# Mutating a minibinder against an HD-GYP domain-containing protein

The target is a bacterial HD-GYP domain-containing protein.

Target sequence: MTRRCILQRTAEGIRSAPTREPLIDNILRAILYHHERFDGKGYPLGLKGGEIPLLARVLSIVEAYQAMISPRPQRRRKTREEAIAELREEAGSQFDPDIVNAFIESLQEEKGSPEQ

Starting binder: QPPIYVEVDEEAGIAFALYRDPDDGNFVVLARDPNNDPSVAPVGEDEEAAEEAVRLAVRALRRLRRGRPLSFTDRNGRPYTLPAIRRR

All structures and outcomes here are predictions, with no binding experiments behind them.

## Tyr19Arg and Arg59Glu

What happens when the binder's Tyr19, grazing target Glu21 from strand 2, becomes arginine, and its helix residue Arg59, salt-bridged to target Glu110, becomes glutamate?

Predicted affinity decreases sharply, and no reliable binding pose emerges. Glu59 may repel the target glutamate, though neither mutation is tested alone. The starting design remains the parent, the best design so far.

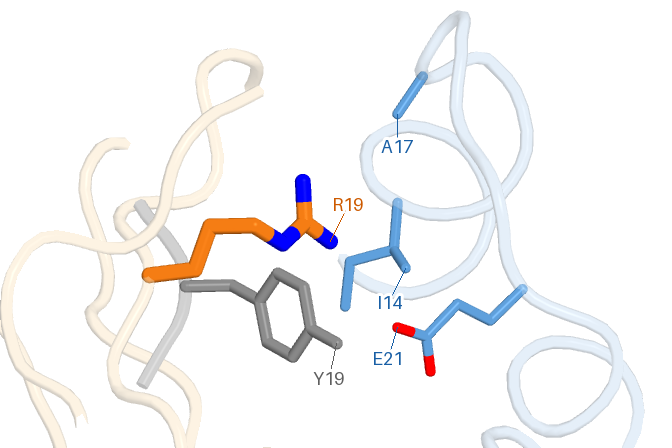
Tyr19Arg overlaid on the parent's pose near target Ile14, Ala17 and Glu21, with the old side chain gray, the new orange and target residues blue. Dashes in these pictures mark polar contacts in a single prediction; a bond that most other predictions lack is treated as absent in the text.

## Tyr19Leu and Arg63Glu

The binder's helical Arg63 forms salt bridges with target Glu105 and Glu109. How does glutamate fare here, with leucine replacing Tyr19 beside target Glu21?

The mutant badly underperforms in silico, with no convincing pose. Placing an acid among acids probably turns attraction into repulsion.

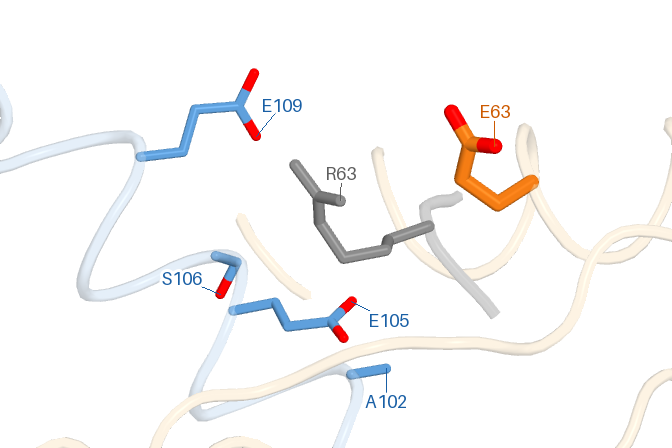
Arg63Glu overlaid on the parent's pose near target Glu105 and Glu109.

## Ser39Pro and Pro42Arg

On binder strand 4, Ser39 hydrogen-bonds to the backbone of target Ala56, and Pro42 rests against target Glu63. What do proline and arginine, respectively, do here?

They are predicted to diminish binding greatly, leaving the pose uncertain. Proline lacks serine's hydroxyl and a backbone NH, so it may both lose the bond and distort the strand.

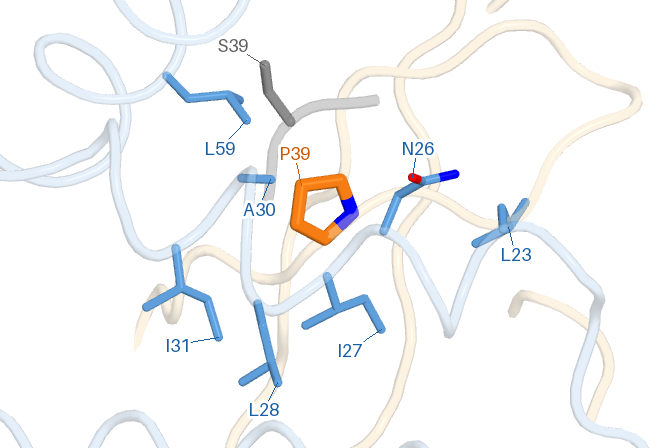
Ser39Pro overlaid on the parent's pose near target Asn26, Ile27 and Ala30.

## Ala31Glu and Glu52Arg

Binder Ala31, on strand 3, touches target Leu55 and Leu59, while helical Glu52 pairs with target Arg80. What if they become glutamate and arginine?

This is expected to be a much weaker binder, with no dependable pose. Burying a charge against leucines is likely costly, and Arg52 could repel the target arginine.

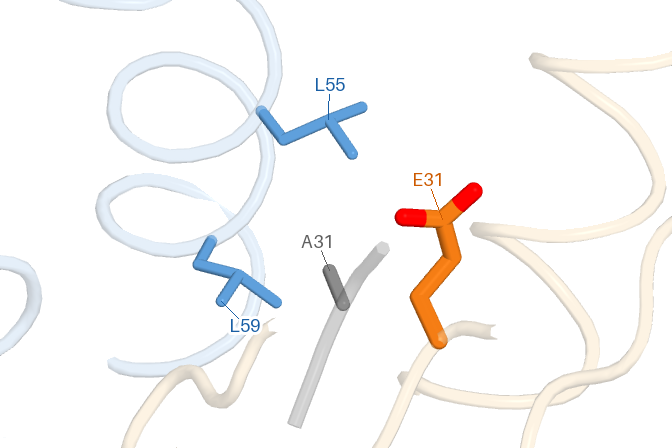
Ala31Glu overlaid on the parent's pose near target Leu55 and Leu59.

## Asn36His and Phe72Gln

The binder's Asn36, on strand 4, has no lasting target contact, and Phe72, on strand 5, leans on target Leu54. How do histidine and glutamine compare?

Predicted affinity increases, and this mutant becomes the parent. His36 meets target Pro53, while Gln72 keeps the leucine contact and hydrogen-bonds to target Arg57 with chemistry that phenylalanine lacks. Either gain could be responsible.

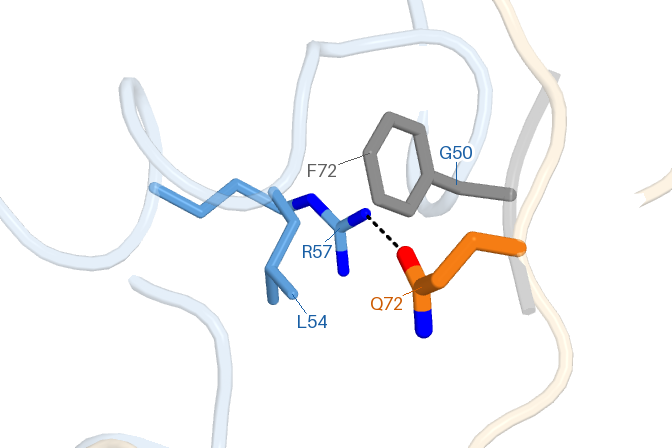
Phe72Gln with target Gly50, Leu54 and Arg57.

## Leu61Glu and Leu64Ser

In the binder's helix, Leu61 touches target Leu54, and Leu64 touches target Asp98, Ile99 and Ala102. What follows when both turn polar?

Predicted affinity decreases steeply, and the pose is unresolved. Glutamate and serine probably cover these largely hydrophobic patches poorly.

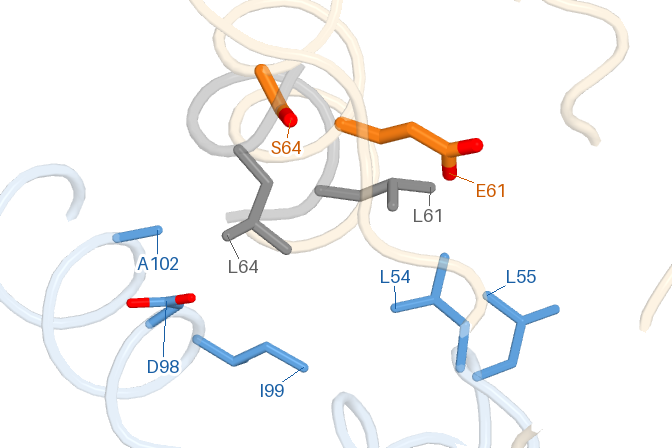
Leu61Glu and Leu64Ser overlaid on the parent's pose near target Leu54, Ile99 and Ala102.

## Val40Ala and Leu82Phe

Binder Val40, on strand 4, nestles against target Leu7, Ala30 and Ile31, while Leu82, on strand 6, brushes target Leu54. What if the first shrinks and the second grows?

The mutant underperforms heavily in silico and lacks a credible pose. Alanine may leave a hydrophobic hollow underfilled, though the added phenylalanine could also interfere.

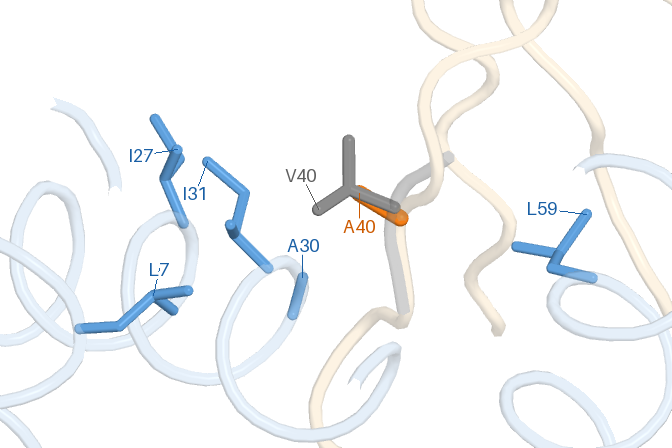
Val40Ala with target Leu7, Ala30 and Ile31.

## Pro38Ser and Pro42Tyr

Along binder strand 4, Pro38 contacts target Asn26, and Pro42 contacts target Ile6, Leu7 and Glu63. How do serine and tyrosine fare instead?

Together they are predicted to diminish binding severely. No trustworthy pose results, and the contacts do not reveal which mutation is responsible.

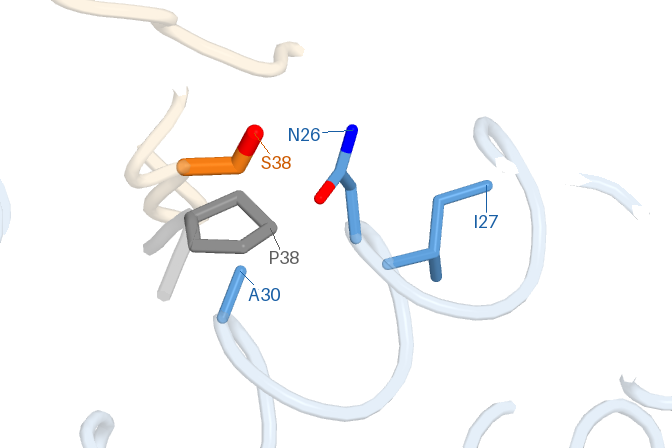
Pro38Ser with target Asn26, Ile27 and Ala30.

## Asp33Tyr and Arg63Ile

Binder Asp33, on strand 3, lies against target Leu55, and helical Arg63 bridges to target Glu105 and Glu109. What comes of removing both charges?

Predicted affinity is about unchanged, so the parent stays. The pose shifts: Tyr33 only skims the leucine, Ile63 meets target Ala102, Glu105 and Ser106, and the helix gains hydrogen bonds to that serine. These gains may offset the lost salt bridges and other contacts.

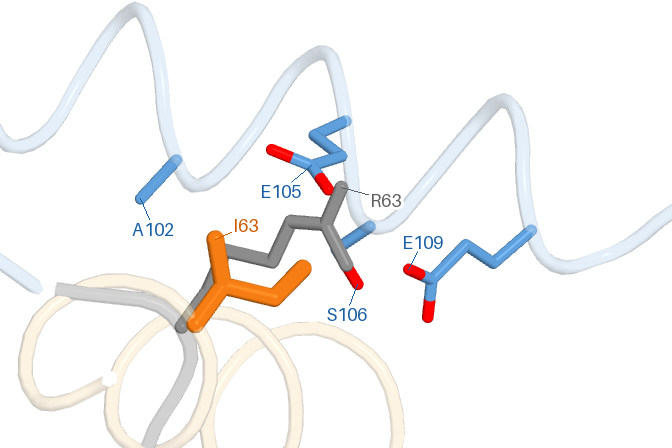
Arg63Ile with target Ala102, Glu105, Ser106 and Glu109.

## Val40Phe and Ala49Ser

What if binder Val40, tucked against target Leu7, Ala30 and Ile31, grows to phenylalanine, while helical Ala49, just reaching target Gln66, becomes serine?

A far weaker binder is expected. It docks differently, with Ser49 hydrogen-bonding to target Glu63 and Phe40 finding no stable partner. The ring is probably too large for valine's niche.

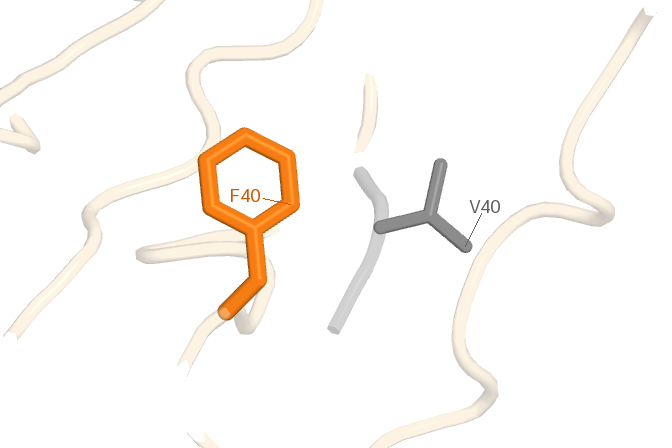
Val40Phe, with the parent overlaid on the new pose and no target residue near enough to draw.

## His36Trp and Ala60Tyr

Binder His36, on strand 4, touches target Pro53, and helical Ala60 sits against target Phe103. How do large aromatics fare at both sites?

Predicted affinity decreases drastically, with no clear pose. Alanine allows a close approach to the target's ring, which tyrosine plausibly blocks.

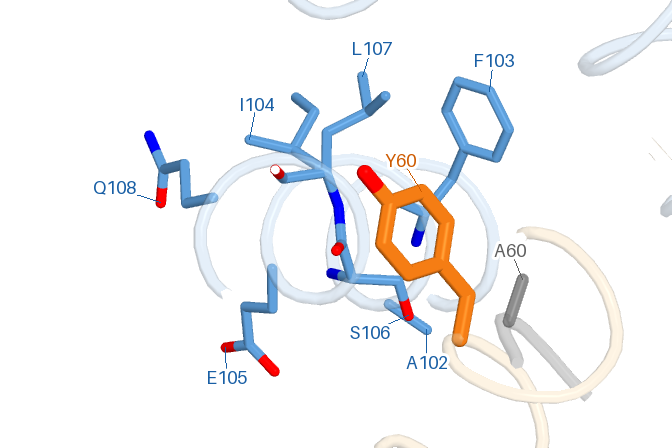
Ala60Tyr overlaid on the parent's pose near target Ala102, Phe103 and Ser106.

## Asp21Glu and Val28Gly

Target Thr10 hydrogen-bonds with binder Asp21, on strand 2, and lightly touches binder Val28, on strand 3. What if the acid lengthens and the valine becomes glycine?

The mutant greatly underperforms in silico, its placement uncertain. Glycine may destabilize the binder's sheet, since valine favors strands and glycine loosens them.

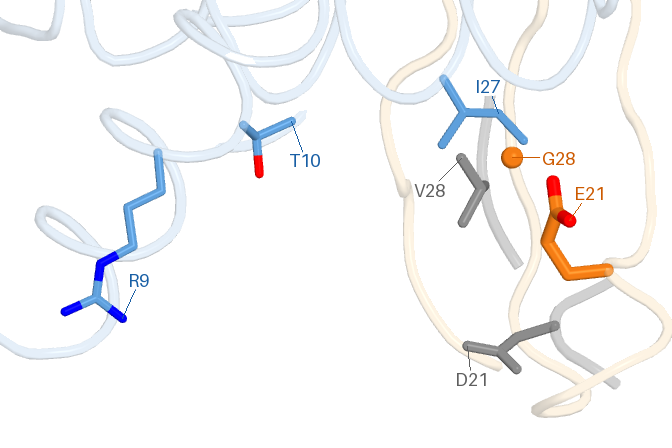
Asp21Glu and Val28Gly with target Arg9, Thr10 and Ile27.

## Leu56Gln and Leu82Val

The binder's helical Leu56 contacts target Tyr65, Phe103 and Leu107, while Leu82, on strand 6, grazes target Leu54. What do glutamine and valine bring?

Predicted binding holds roughly level, and neither mutation is kept. Both positions retain their contacts, and Gln56 adds a hydrogen bond to target Gln66, perhaps compensating for a partly buried amide.

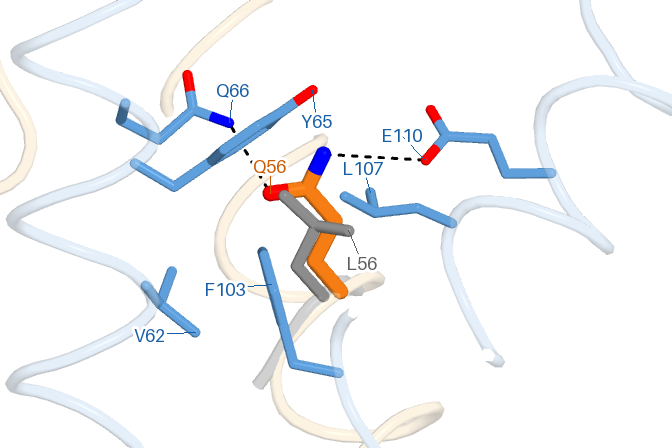
Leu56Gln near target Tyr65, Gln66 and Phe103, with the parent overlaid on the new pose.

## Asp37Glu and Glu52His

Binder Asp37, on strand 4, pairs with target Arg29 and hydrogen-bonds to target Tyr33; helical Glu52 now has no regular partner. How do glutamate and histidine compare?

The mutant about matches the parent in silico and is set aside. Glu37 keeps the salt bridge but loses the hydrogen bond, while His52 gains one to target Glu110. The changes may cancel.

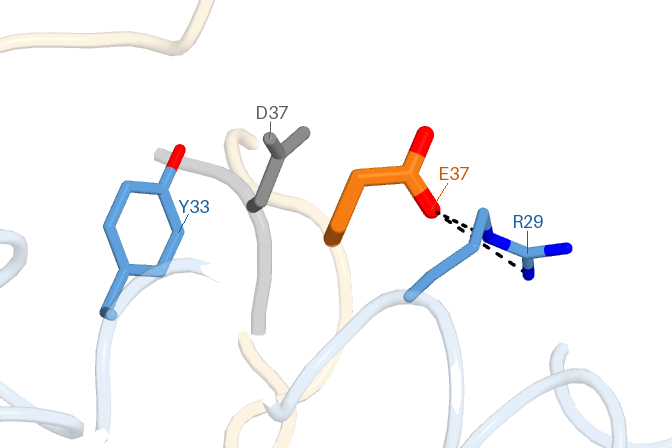
Asp37Glu with target Arg29 and Tyr33.

## Pro38Leu and Leu56Gln

What if binder Pro38, beside target Asn26, becomes leucine, while Leu56, against target Tyr65, Phe103 and Leu107, again becomes glutamine?

The pair is predicted to boost binding, and both mutations carry forward. Gln56 hydrogen-bonds to target Gln66, and the backbones of binder Leu38 and His36 bond to target Asn26, although some contacts elsewhere disappear. The earlier Gln56 mutant was neutral, which hints at a role for Leu38: replacing proline frees a backbone NH and relaxes the strand.

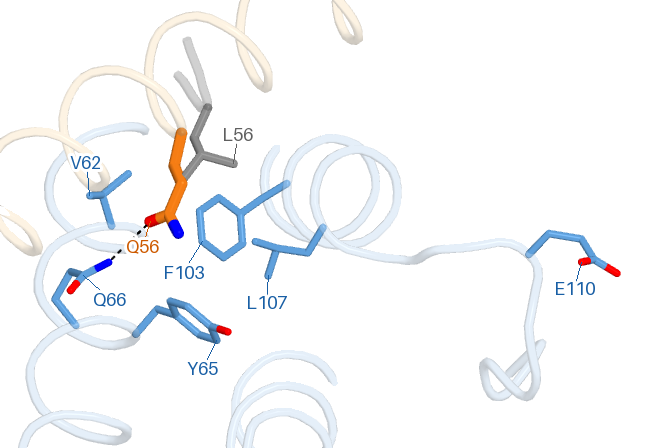
Leu56Gln with target Tyr65, Gln66 and Phe103.

## Ala57Glu and Leu70Ile

The binder's helical Ala57 skims target Val58, Leu59 and Val62, and Leu70, on strand 5, touches target Leu54. What happens with glutamate and isoleucine?

Predicted affinity decreases markedly, and no firm pose is found. A charge facing hydrophobic residues seems a likelier cause than the conservative isoleucine swap.

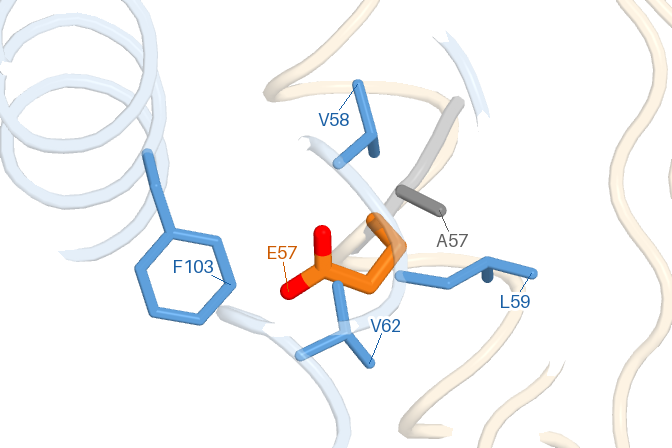
Ala57Glu overlaid on the parent's pose near target Val58, Leu59 and Val62.

## Asp23Tyr and Val29Trp

Binder Asp23 occupies a loop without persistent target contact, while Val29, on strand 3, meets target Leu59. What if both become aromatic?

The result is expected to be a far weaker binder, with its pose in doubt. Tryptophan may be too bulky to fit between sheet and target.

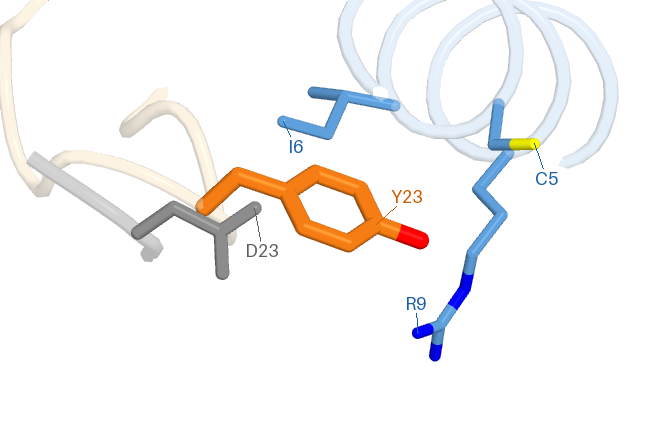
Asp23Tyr overlaid on the parent's pose near target Cys5, Ile6 and Arg9.

## Asp33Leu and Leu61Ser

Binder Asp33, on strand 3, touches target Leu55, and helical Leu61 covers target Leu54, Leu55 and Val58. How do leucine and serine fare?

The mutant underperforms by a wide margin in silico, without a settled pose. Both mutants with a polar residue at position 61 fare poorly, suggesting that its hydrophobic packing matters.

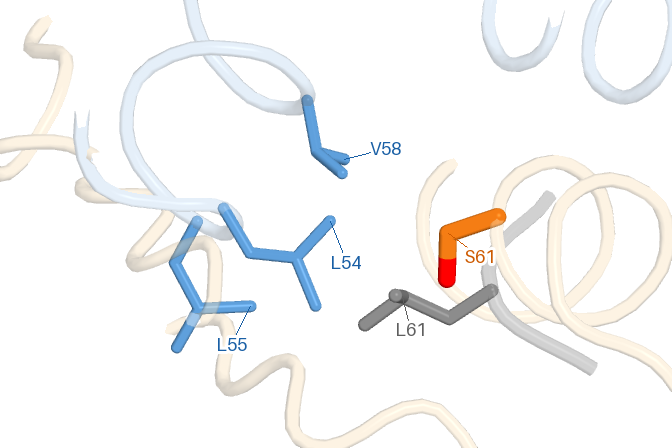
Leu61Ser overlaid on the parent's pose near target Leu54, Leu55 and Val58.

## Pro42Tyr and Glu51Arg

Binder Pro42, on strand 4, rests on target Glu63, and helical Glu51 has no consistent target contact. What do tyrosine and arginine do?

This mutant outperforms the parent in silico and replaces it. Tyr42 lies against target Arg3 and His34, and its backbone hydrogen-bonds to target Glu63. Arg51 finds no partner, so tyrosine is the likelier contributor. Its poor showing alongside Pro38Ser may reflect that serine or the different parent.

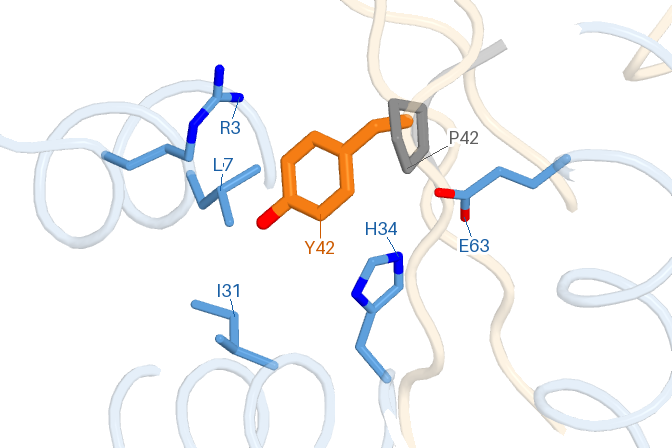
Pro42Tyr with target Arg3, His34 and Glu63.

## Asn36His, Pro38Leu, Pro42Tyr, Glu51Arg, Leu56Gln and Phe72Gln together

The best design carries these mutations and is expected to be a much stronger binder than the starting one, with a confidently predicted interface.

Final binder: QPPIYVEVDEEAGIAFALYRDPDDGNFVVLARDPNHDLSVAYVGEDEEAAREAVRQAVRALRRLRRGRPLSQTDRNGRPYTLPAIRRR

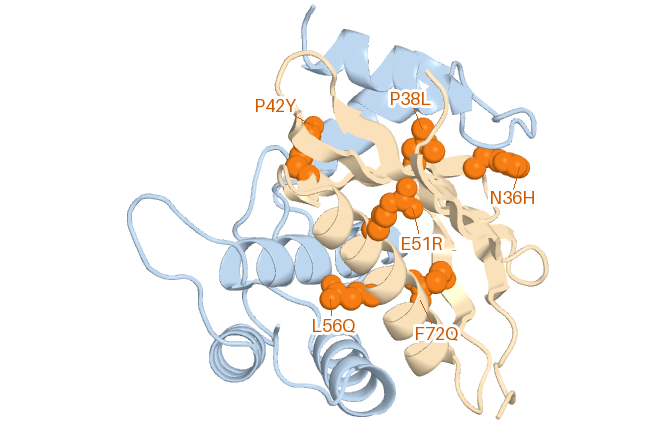
The final complex, with the target pale blue, the binder pale orange and mutated side chains as orange spheres.

The predictions favor a closely fitted hydrophobic center. Binder Phe16, Val29, Ala31, Leu61 and Leu70 cover target Leu54, Leu55 and Leu59, while binder Ala60 and Leu64 meet target Phe103 and Ile99. Size appears to matter, with valine favored at binder position 40 and alanine at 57 and 60, though paired mutations make these inferences tentative.

Around that center, they favor residues that combine packing with hydrogen bonding: binder Leu38 with target Asn26, and likewise Ser39 with Ala56, Tyr42 with His34 and Glu63, Gln56 with Gln66, and Gln72 with Arg57. Binder Arg59 and Arg63 complement the target's glutamates, although isoleucine is tolerated at 63.

The predictions disfavor acids facing those glutamates, charged or small polar residues in the hydrophobic center, large rings at snug positions, and proline in place of binder Ser39.